Biochemist: An arginine stands among the hydrophobic side chains of a helix on our target, an ABM domain-containing protein from Pseudomonadota. The binder is a nanobody.

The target sequence is MTAMNVVHMRVKPGKEDDYVRLHQEMDIRSMPGGRNFWLIRSGERSFVVVGEWDSLEAMANARPAMVANLDKLRPLLEDLGGGRGLTEPWSGEVSLHVKP

The starting nanobody is QVQLQESGGGLVQAGGSLRLSCATSTHSLSRFDMAWFRQAPGKEREFVAVLGAVGTGADYANSVKNRFTISRDNAKNTVYLQMNSLKPEDTAVYYCAALRFGDLDIKDLDKYNWGQGTQVTVSS

The predicted pose of the binder on its target:
Amino acid sequence: MTAMNVVHMRVKPGKEDDYVRLHQEMDIRSMPGGRNFWLIRSGERSFVVVGEWDSLEAMANARPAMVANLDKLRPLLEDLGGGRGLTEPWSGEVSLHVKP
Amino acid sequence: QVQLQESGGGLVQAGGSLRLSCATSTHSLSRFDMAWFRQAPGKEREFVAVLGAVGTGADYANSVKNRFTISRDNAKNTVYLQMNSLKPEDTAVYYCAALRFGDLDIKDLDKYNWGQGTQVTVSS
């Protein structure tokens, strides 16, 4: 069953281009069971990463690589406030997919 | 919030064994990375073991490798730490901790849901 992860991050002032460049350098397509990856710019310094996976198991197997990638991004990230730390994530199986 | 309850701590002689349990009635633990940490008096809380969500494997601190085993029983919604060949240096309060499966910030201890802890004392 298709699974997705969604991660909100805020980037330190002046680090936005570095942040995008680091994502371009990441070899996310080499992760087994990865389908699609999107980087959404939702504000001047606000970004949302969206990953689409063959299954929860595929996503779980990619977790060490995704953690290593976050470690590379950490110096560029600003605390989100309100006790959220550097990232605000959601993940799970897709319950409904409506196609045109 | 996940409410975690540890049990199984106590006093044991060096070379002995204990099995710690961690359970909850509030959430299914199958969707969490489940970890054990420990804290000796005057020291920082340190990583002991982690068992990944969704069938991912286990990892251990070097100091406990081949002596401790983390496992889970999803039917009982319980995670275990089997501690064998215990040493006085293993004396600490042991904490069960849960990190939501999708959370990648594994180094931020504030992101974990923590139990109350259980005392393990290993006498020489």

How do they meet?

Structural biologist: The structures and the changes in binding are all computed predictions, not laboratory measurements. That arginine is target Arg63, on a site made of helices, a loop and a strand. The nanobody's CDR3 loop supplies most of the contacts, with CDR1 and CDR2 alongside.

Biochemist: The first step is G102M + I106S, both in CDR3. What happens?

Structural biologist: Predicted binding is stronger, and the pair becomes the baseline. Binder Gly102 only grazes the target, whereas methionine packs against target Met59, Arg63 and Met66. Binder Ser106 gives up isoleucine's contact with target Val67. Elsewhere, binder Arg100 gains a hydrogen bond to the target's Pro89 backbone, while losses include the salt bridge from binder Asp33 to target Arg63. Burying methionine may outweigh those losses, but this step cannot separate the substitutions.

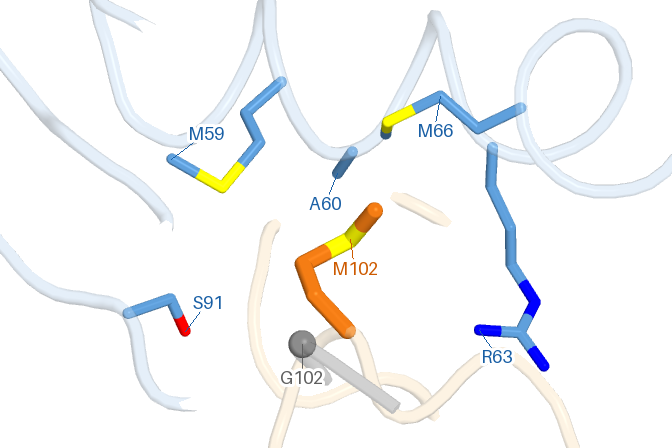
G102M beside target Met59, Arg63 and Met66, with the old side chain gray, the new one orange and target residues blue. Throughout, dashed lines are the polar contacts of just the one model drawn; the text follows the consensus of the predictions, so the two can differ.

Biochemist: What about R31Q + L104H, in CDR1 and CDR3?

Structural biologist: That ranks far worse, so the baseline stays. Binder Arg31 only brushes the target in the baseline, but Leu104 lies against target Arg63, Met66, Val67 and Leu70. The variant has no reliable placement, so its contacts cannot be read. A polar histidine plausibly suits that greasy patch poorly, though either substitution could contribute.

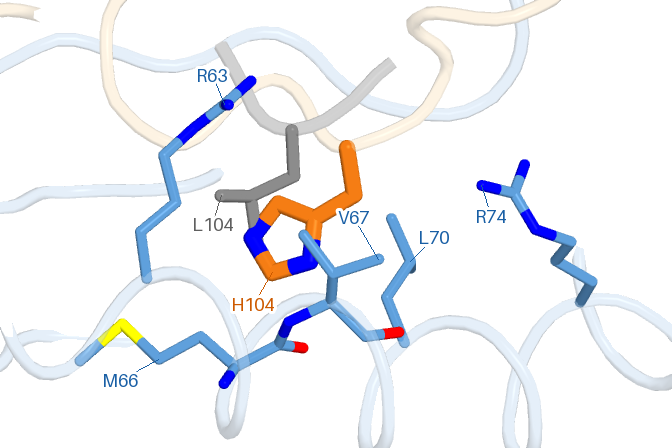
L104H with target Arg63, Met66, Val67 and Leu70.

Biochemist: And T56K, in CDR2?

Structural biologist: Predicted affinity is essentially unchanged, and threonine is kept. Binder Thr56 scarcely reaches target Ala60, and lysine finds no lasting partner, which suggests that this position contributes little.

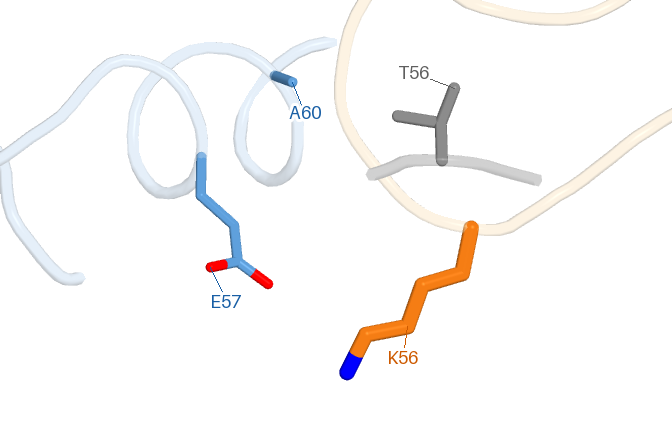
T56K near target Glu57 and Ala60.

Biochemist: Back in CDR3, how does D103L fare?

Structural biologist: It is predicted to destabilize the complex greatly and is dropped. Binder Asp103 hydrogen-bonds through its backbone to target Arg63 and rests against target Pro89. Leucine could in principle keep a backbone bond, yet no dependable pose emerges. Perhaps aspartate's charge or small size helps hold the loop in shape.

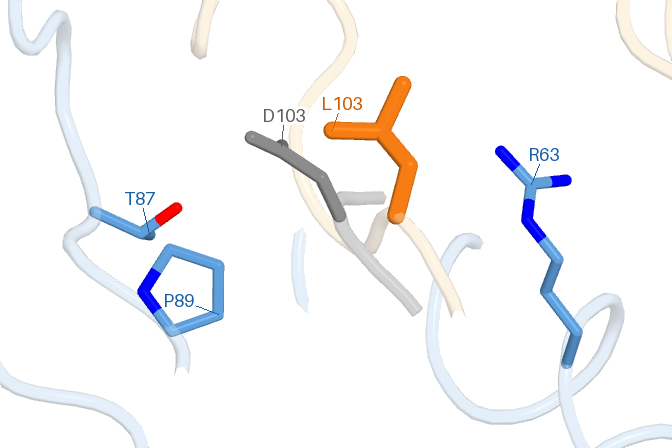
D103L with target Arg63, Thr87 and Pro89.

Biochemist: What does D103K do at the same position?

Structural biologist: Predicted binding is much weaker, so Asp103 stays. The nanobody can no longer be placed with confidence. Lysine reverses the charge near target Arg63, so repulsion is possible, but neutral leucine also fares badly. Losing aspartate itself is the simpler inference.

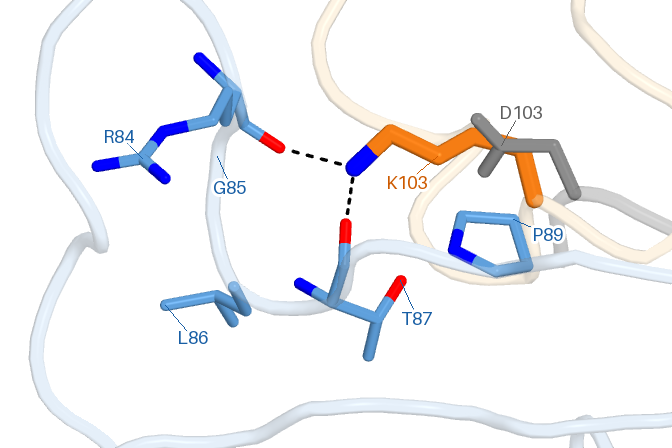
D103K with target Arg84, Leu86, Thr87 and Pro89.

Biochemist: How about R31L, in CDR1?

Structural biologist: This is expected to help, and it joins the baseline. Binder Arg31 starts out in a salt bridge with target Glu93, but by now it only skims that residue, Leu56 and Gly92. Leucine similarly skims target Leu56, Ser91 and Gly92. Farther away, binder Lys111 gains a hydrogen bond to target Thr87. The faint local contacts do not really explain the gain.

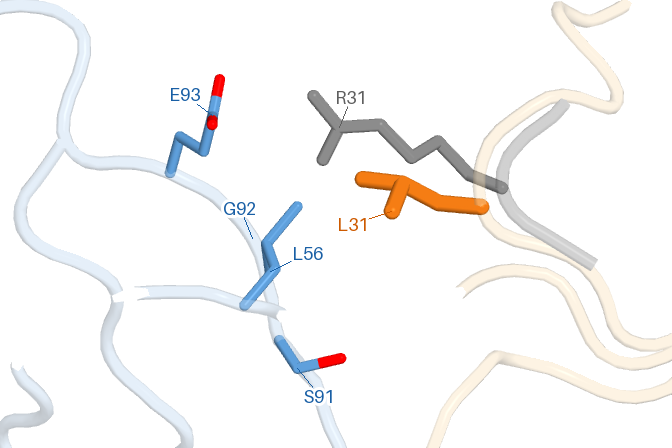
R31L near target Leu56, Ser91, Gly92 and Glu93.

Biochemist: What comes of L104A, in CDR3?

Structural biologist: Predicted affinity is far lower, and leucine is retained. Alanine's methyl group cannot span the surface that binder Leu104 covers on target Arg63, Met66, Val67 and Leu70, and the pose becomes uncertain. With only this residue changed, the result suggests that Leu104 is a hydrophobic anchor.

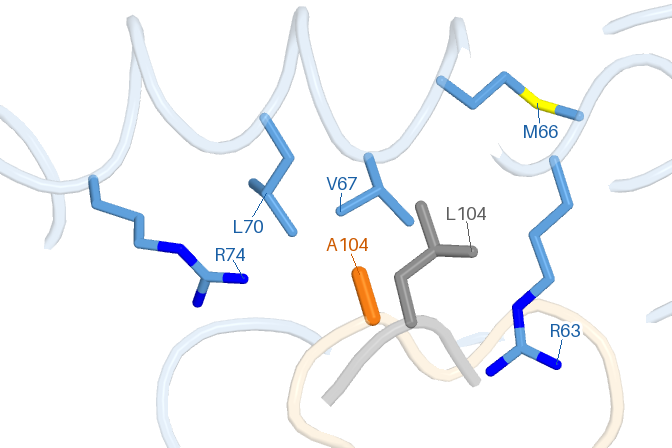
L104A facing target Arg63, Met66, Val67 and Leu70.

Biochemist: And M102G, which restores the starting residue there?

Structural biologist: It ranks far worse, so Met102 stays. Glycine makes a backbone hydrogen bond to target Ser91 but loses the packing against target Met59, Arg63 and Met66. Binder Phe101 regains contact with Met59, while binder Lys111 loses its recent bond to target Thr87. This step isolates methionine's value, which probably comes from filling space against the helix, and perhaps from a less floppy loop.

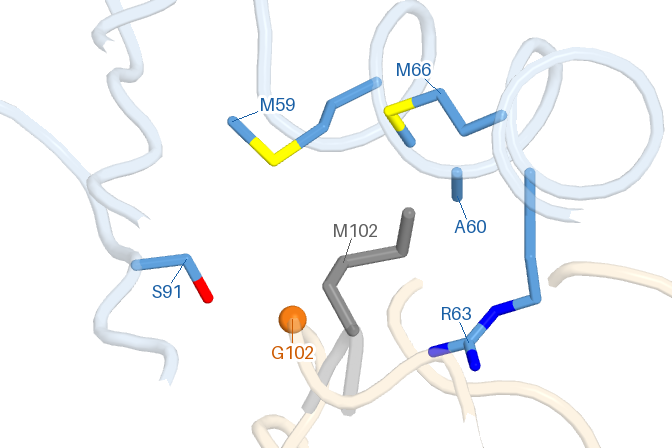
M102G with target Met59, Arg63, Met66 and Ser91.

Biochemist: What is the outcome for D103Y + D105M?

Structural biologist: The pair is expected to hurt badly and is discarded. In the baseline, binder Asp103 contacts target Arg63 and Pro89, and binder Asp105 forms a salt bridge with target Arg74. Both acids become larger, neutral residues, and no trustworthy pose remains. The earlier changes at 103 suggest that losing that aspartate could suffice, so methionine's share is unknown.

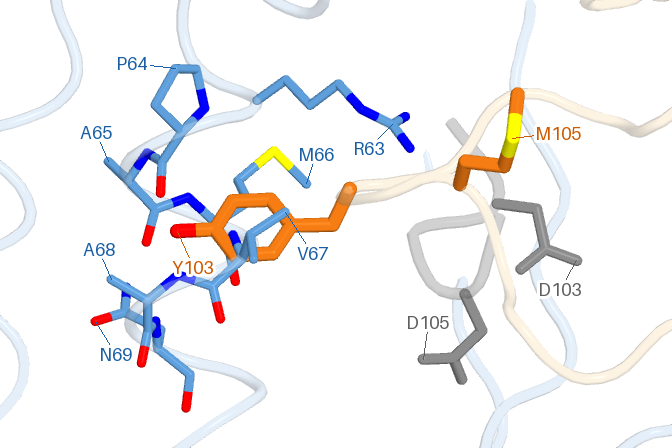
D103Y + D105M laid onto the earlier design's pose, beside target Arg63, Met66 and Val67.

Biochemist: Where does L104E come out?

Structural biologist: Predicted binding is far weaker, and the baseline stands. There is no convincing pose to inspect, but glutamate would bring a charge to where binder Leu104 meets target Met66, Val67 and Leu70. Stripping water from a carboxylate there is probably costly, even with arginines nearby.

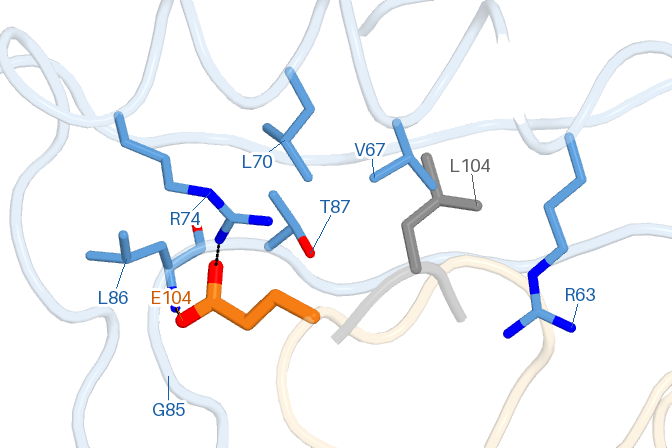
L104E with target Arg63, Val67, Leu70 and Arg74.

Biochemist: How does D105G + K111S do, both in CDR3?

Structural biologist: Together they are predicted to destabilize the complex severely, and neither is kept. Glycine removes the acid that pairs with target Arg74. Serine is much shorter than binder Lys111, which lies along target Arg84 and hydrogen-bonds to its backbone and to target Thr87. The resulting placement is uncertain. These polar links may fasten this side of the interface, though I cannot divide the loss between them.

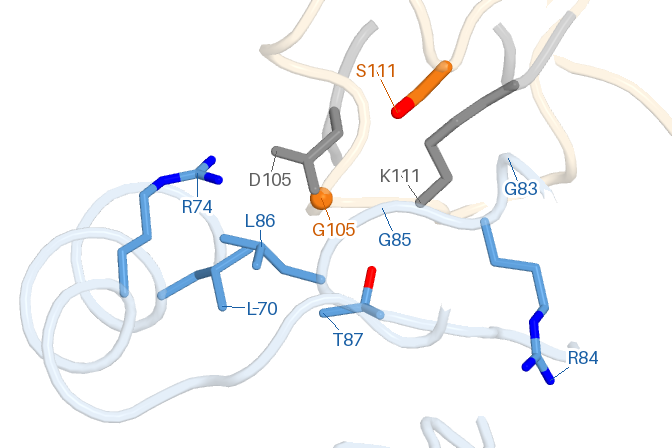
D105G + K111S with target Arg74, Arg84 and Thr87.

Biochemist: What about L104I?

Structural biologist: Predicted affinity is lower, so leucine stays, although the drop is smaller than with alanine or glutamate. Isoleucine still meets target Arg63, Met66, Val67 and Leu70. Binder Asp105 gains contact with Leu70, while binder Lys111 loses its packing against target Arg84 and a hydrogen bond to target Thr87. Branching closer to the backbone may shift the loop, so shape seems to matter as well as hydrophobicity.

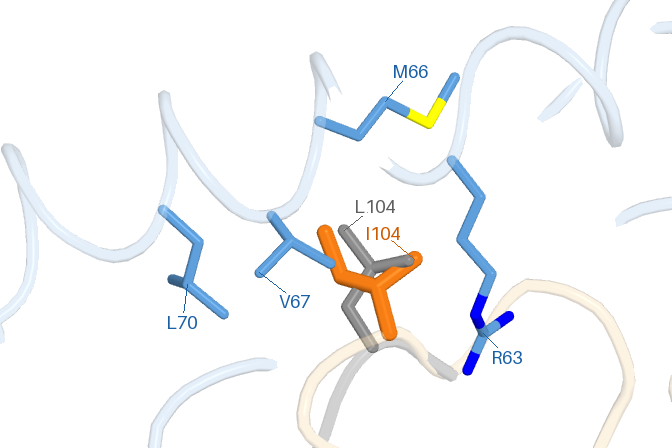
L104I against target Arg63, Met66, Val67 and Leu70.

Biochemist: And L31D, in CDR1?

Structural biologist: It ranks worse, and Leu31 is retained. Leucine's glancing contacts with target Leu56, Ser91 and Gly92 give way to no persistent contact. Binder Phe101 and Met102 pick up packing with target Met59 and Ser91, respectively, but binder Lys111 loses a bond to target Thr87. Since leucine outranks both arginine and aspartate, this edge may prefer an uncharged residue, although the evidence is indirect.

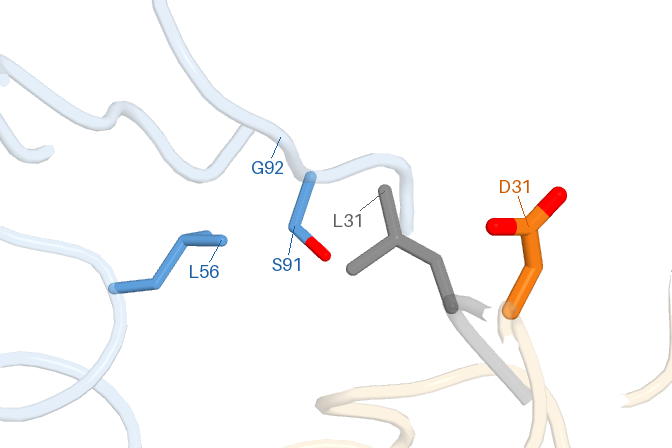
L31D near target Leu56, Ser91 and Gly92.

Biochemist: What follows from F101Q, in CDR3?

Structural biologist: Much weaker predicted binding, so it is set aside. Binder Phe101 sits against target Leu56 and Ala60, while its backbone hydrogen-bonds to target Ser91. With glutamine, the arrangement of the complex is unresolved. A flexible amide is probably a poor replacement for a ring on that nonpolar surface.

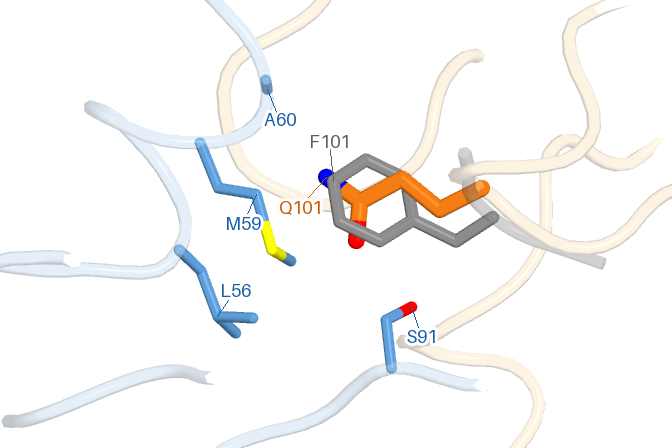
F101Q with target Leu56, Met59, Ala60 and Ser91.

Biochemist: How does F101Y + S106N compare?

Structural biologist: It ranks far below the baseline, which is unchanged. Tyrosine adds a hydroxyl to the ring that meets target Leu56 and Ala60, and asparagine enlarges a residue that hardly reaches target Arg63. The variant cannot be positioned reliably. The hydroxyl may be hard to accommodate, but the asparagine could also be responsible.

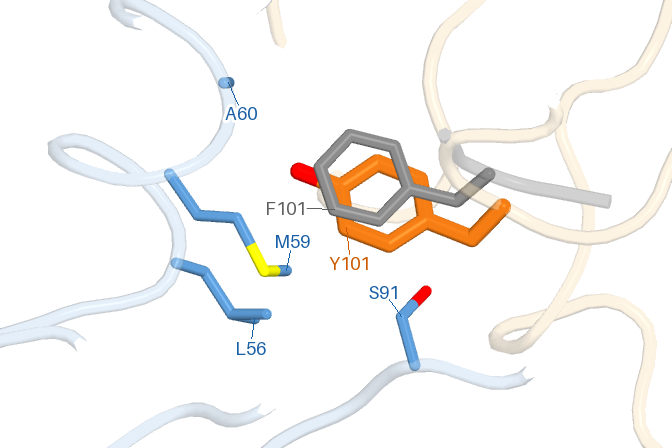
F101Y beside target Leu56, Met59, Ala60 and Ser91.

Biochemist: What does D105E do?

Structural biologist: It is predicted to stabilize the complex and is carried forward. Binder Glu105 keeps aspartate's salt bridge with target Arg74. It also hydrogen-bonds to the backbones of target Leu86 and Thr87 and to the Thr87 side chain, and packs against Leu86. The extra methylene apparently lets the same charge reach the target's loop.

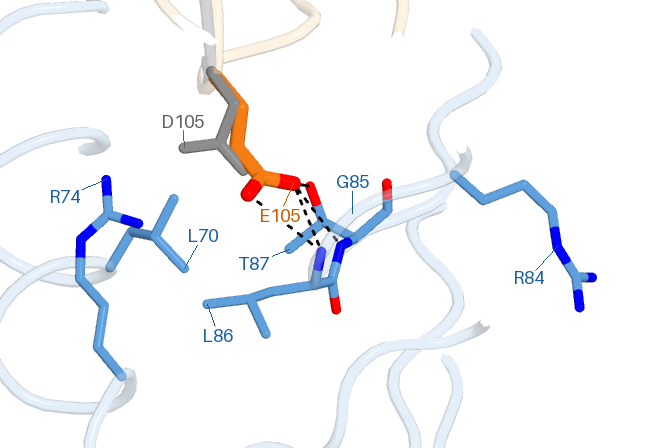
D105E with target Arg74, Leu86 and Thr87.

Biochemist: Which design is best overall?

Structural biologist: The one carrying R31L + G102M + D105E + I106S. It ranks far better than the start, and its interface is predicted with confidence.

Its sequence is QVQLQESGGGLVQAGGSLRLSCATSTHSLSLFDMAWFRQAPGKEREFVAVLGAVGTGADYANSVKNRFTISRDNAKNTVYLQMNSLKPEDTAVYYCAALRFMDLESKDLDKYNWGQGTQVTVSS

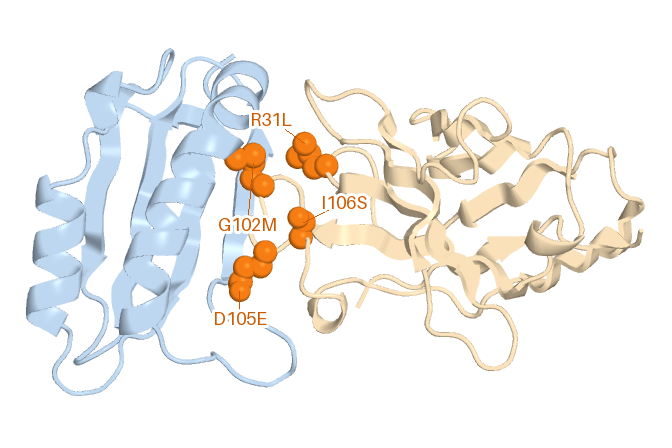
The whole final complex, with the target pale blue, the binder pale orange and side chains that differ from the start as orange spheres.

Biochemist: So what does this target want from a binder?

Structural biologist: The predictions favor a CDR3 that lays hydrophobic side chains along the target's helical face: Phe101 on target Leu56 and Ala60, Met102 on target Met59, Arg63 and Met66, and Leu104 on target Arg63, Met66, Val67 and Leu70. Among these they favor aspartate at binder position 103, beside target Arg63, and at 105 an acid long enough to reach both target Arg74 and the loop at Leu86 and Thr87.

Binder Arg100 and Lys111 add hydrogen bonds to the target's backbone, and binder Val54 adds packing, though none is varied alone. Leucine is the preferred residue among those tried at binder position 31. The predictions argue against shrinking Met102, replacing Asp103, making Phe101 polar, or removing the charged side chains at 105 and 111 together. At 104, small or charged residues are best avoided, and even isoleucine is expected to fit less well than leucine.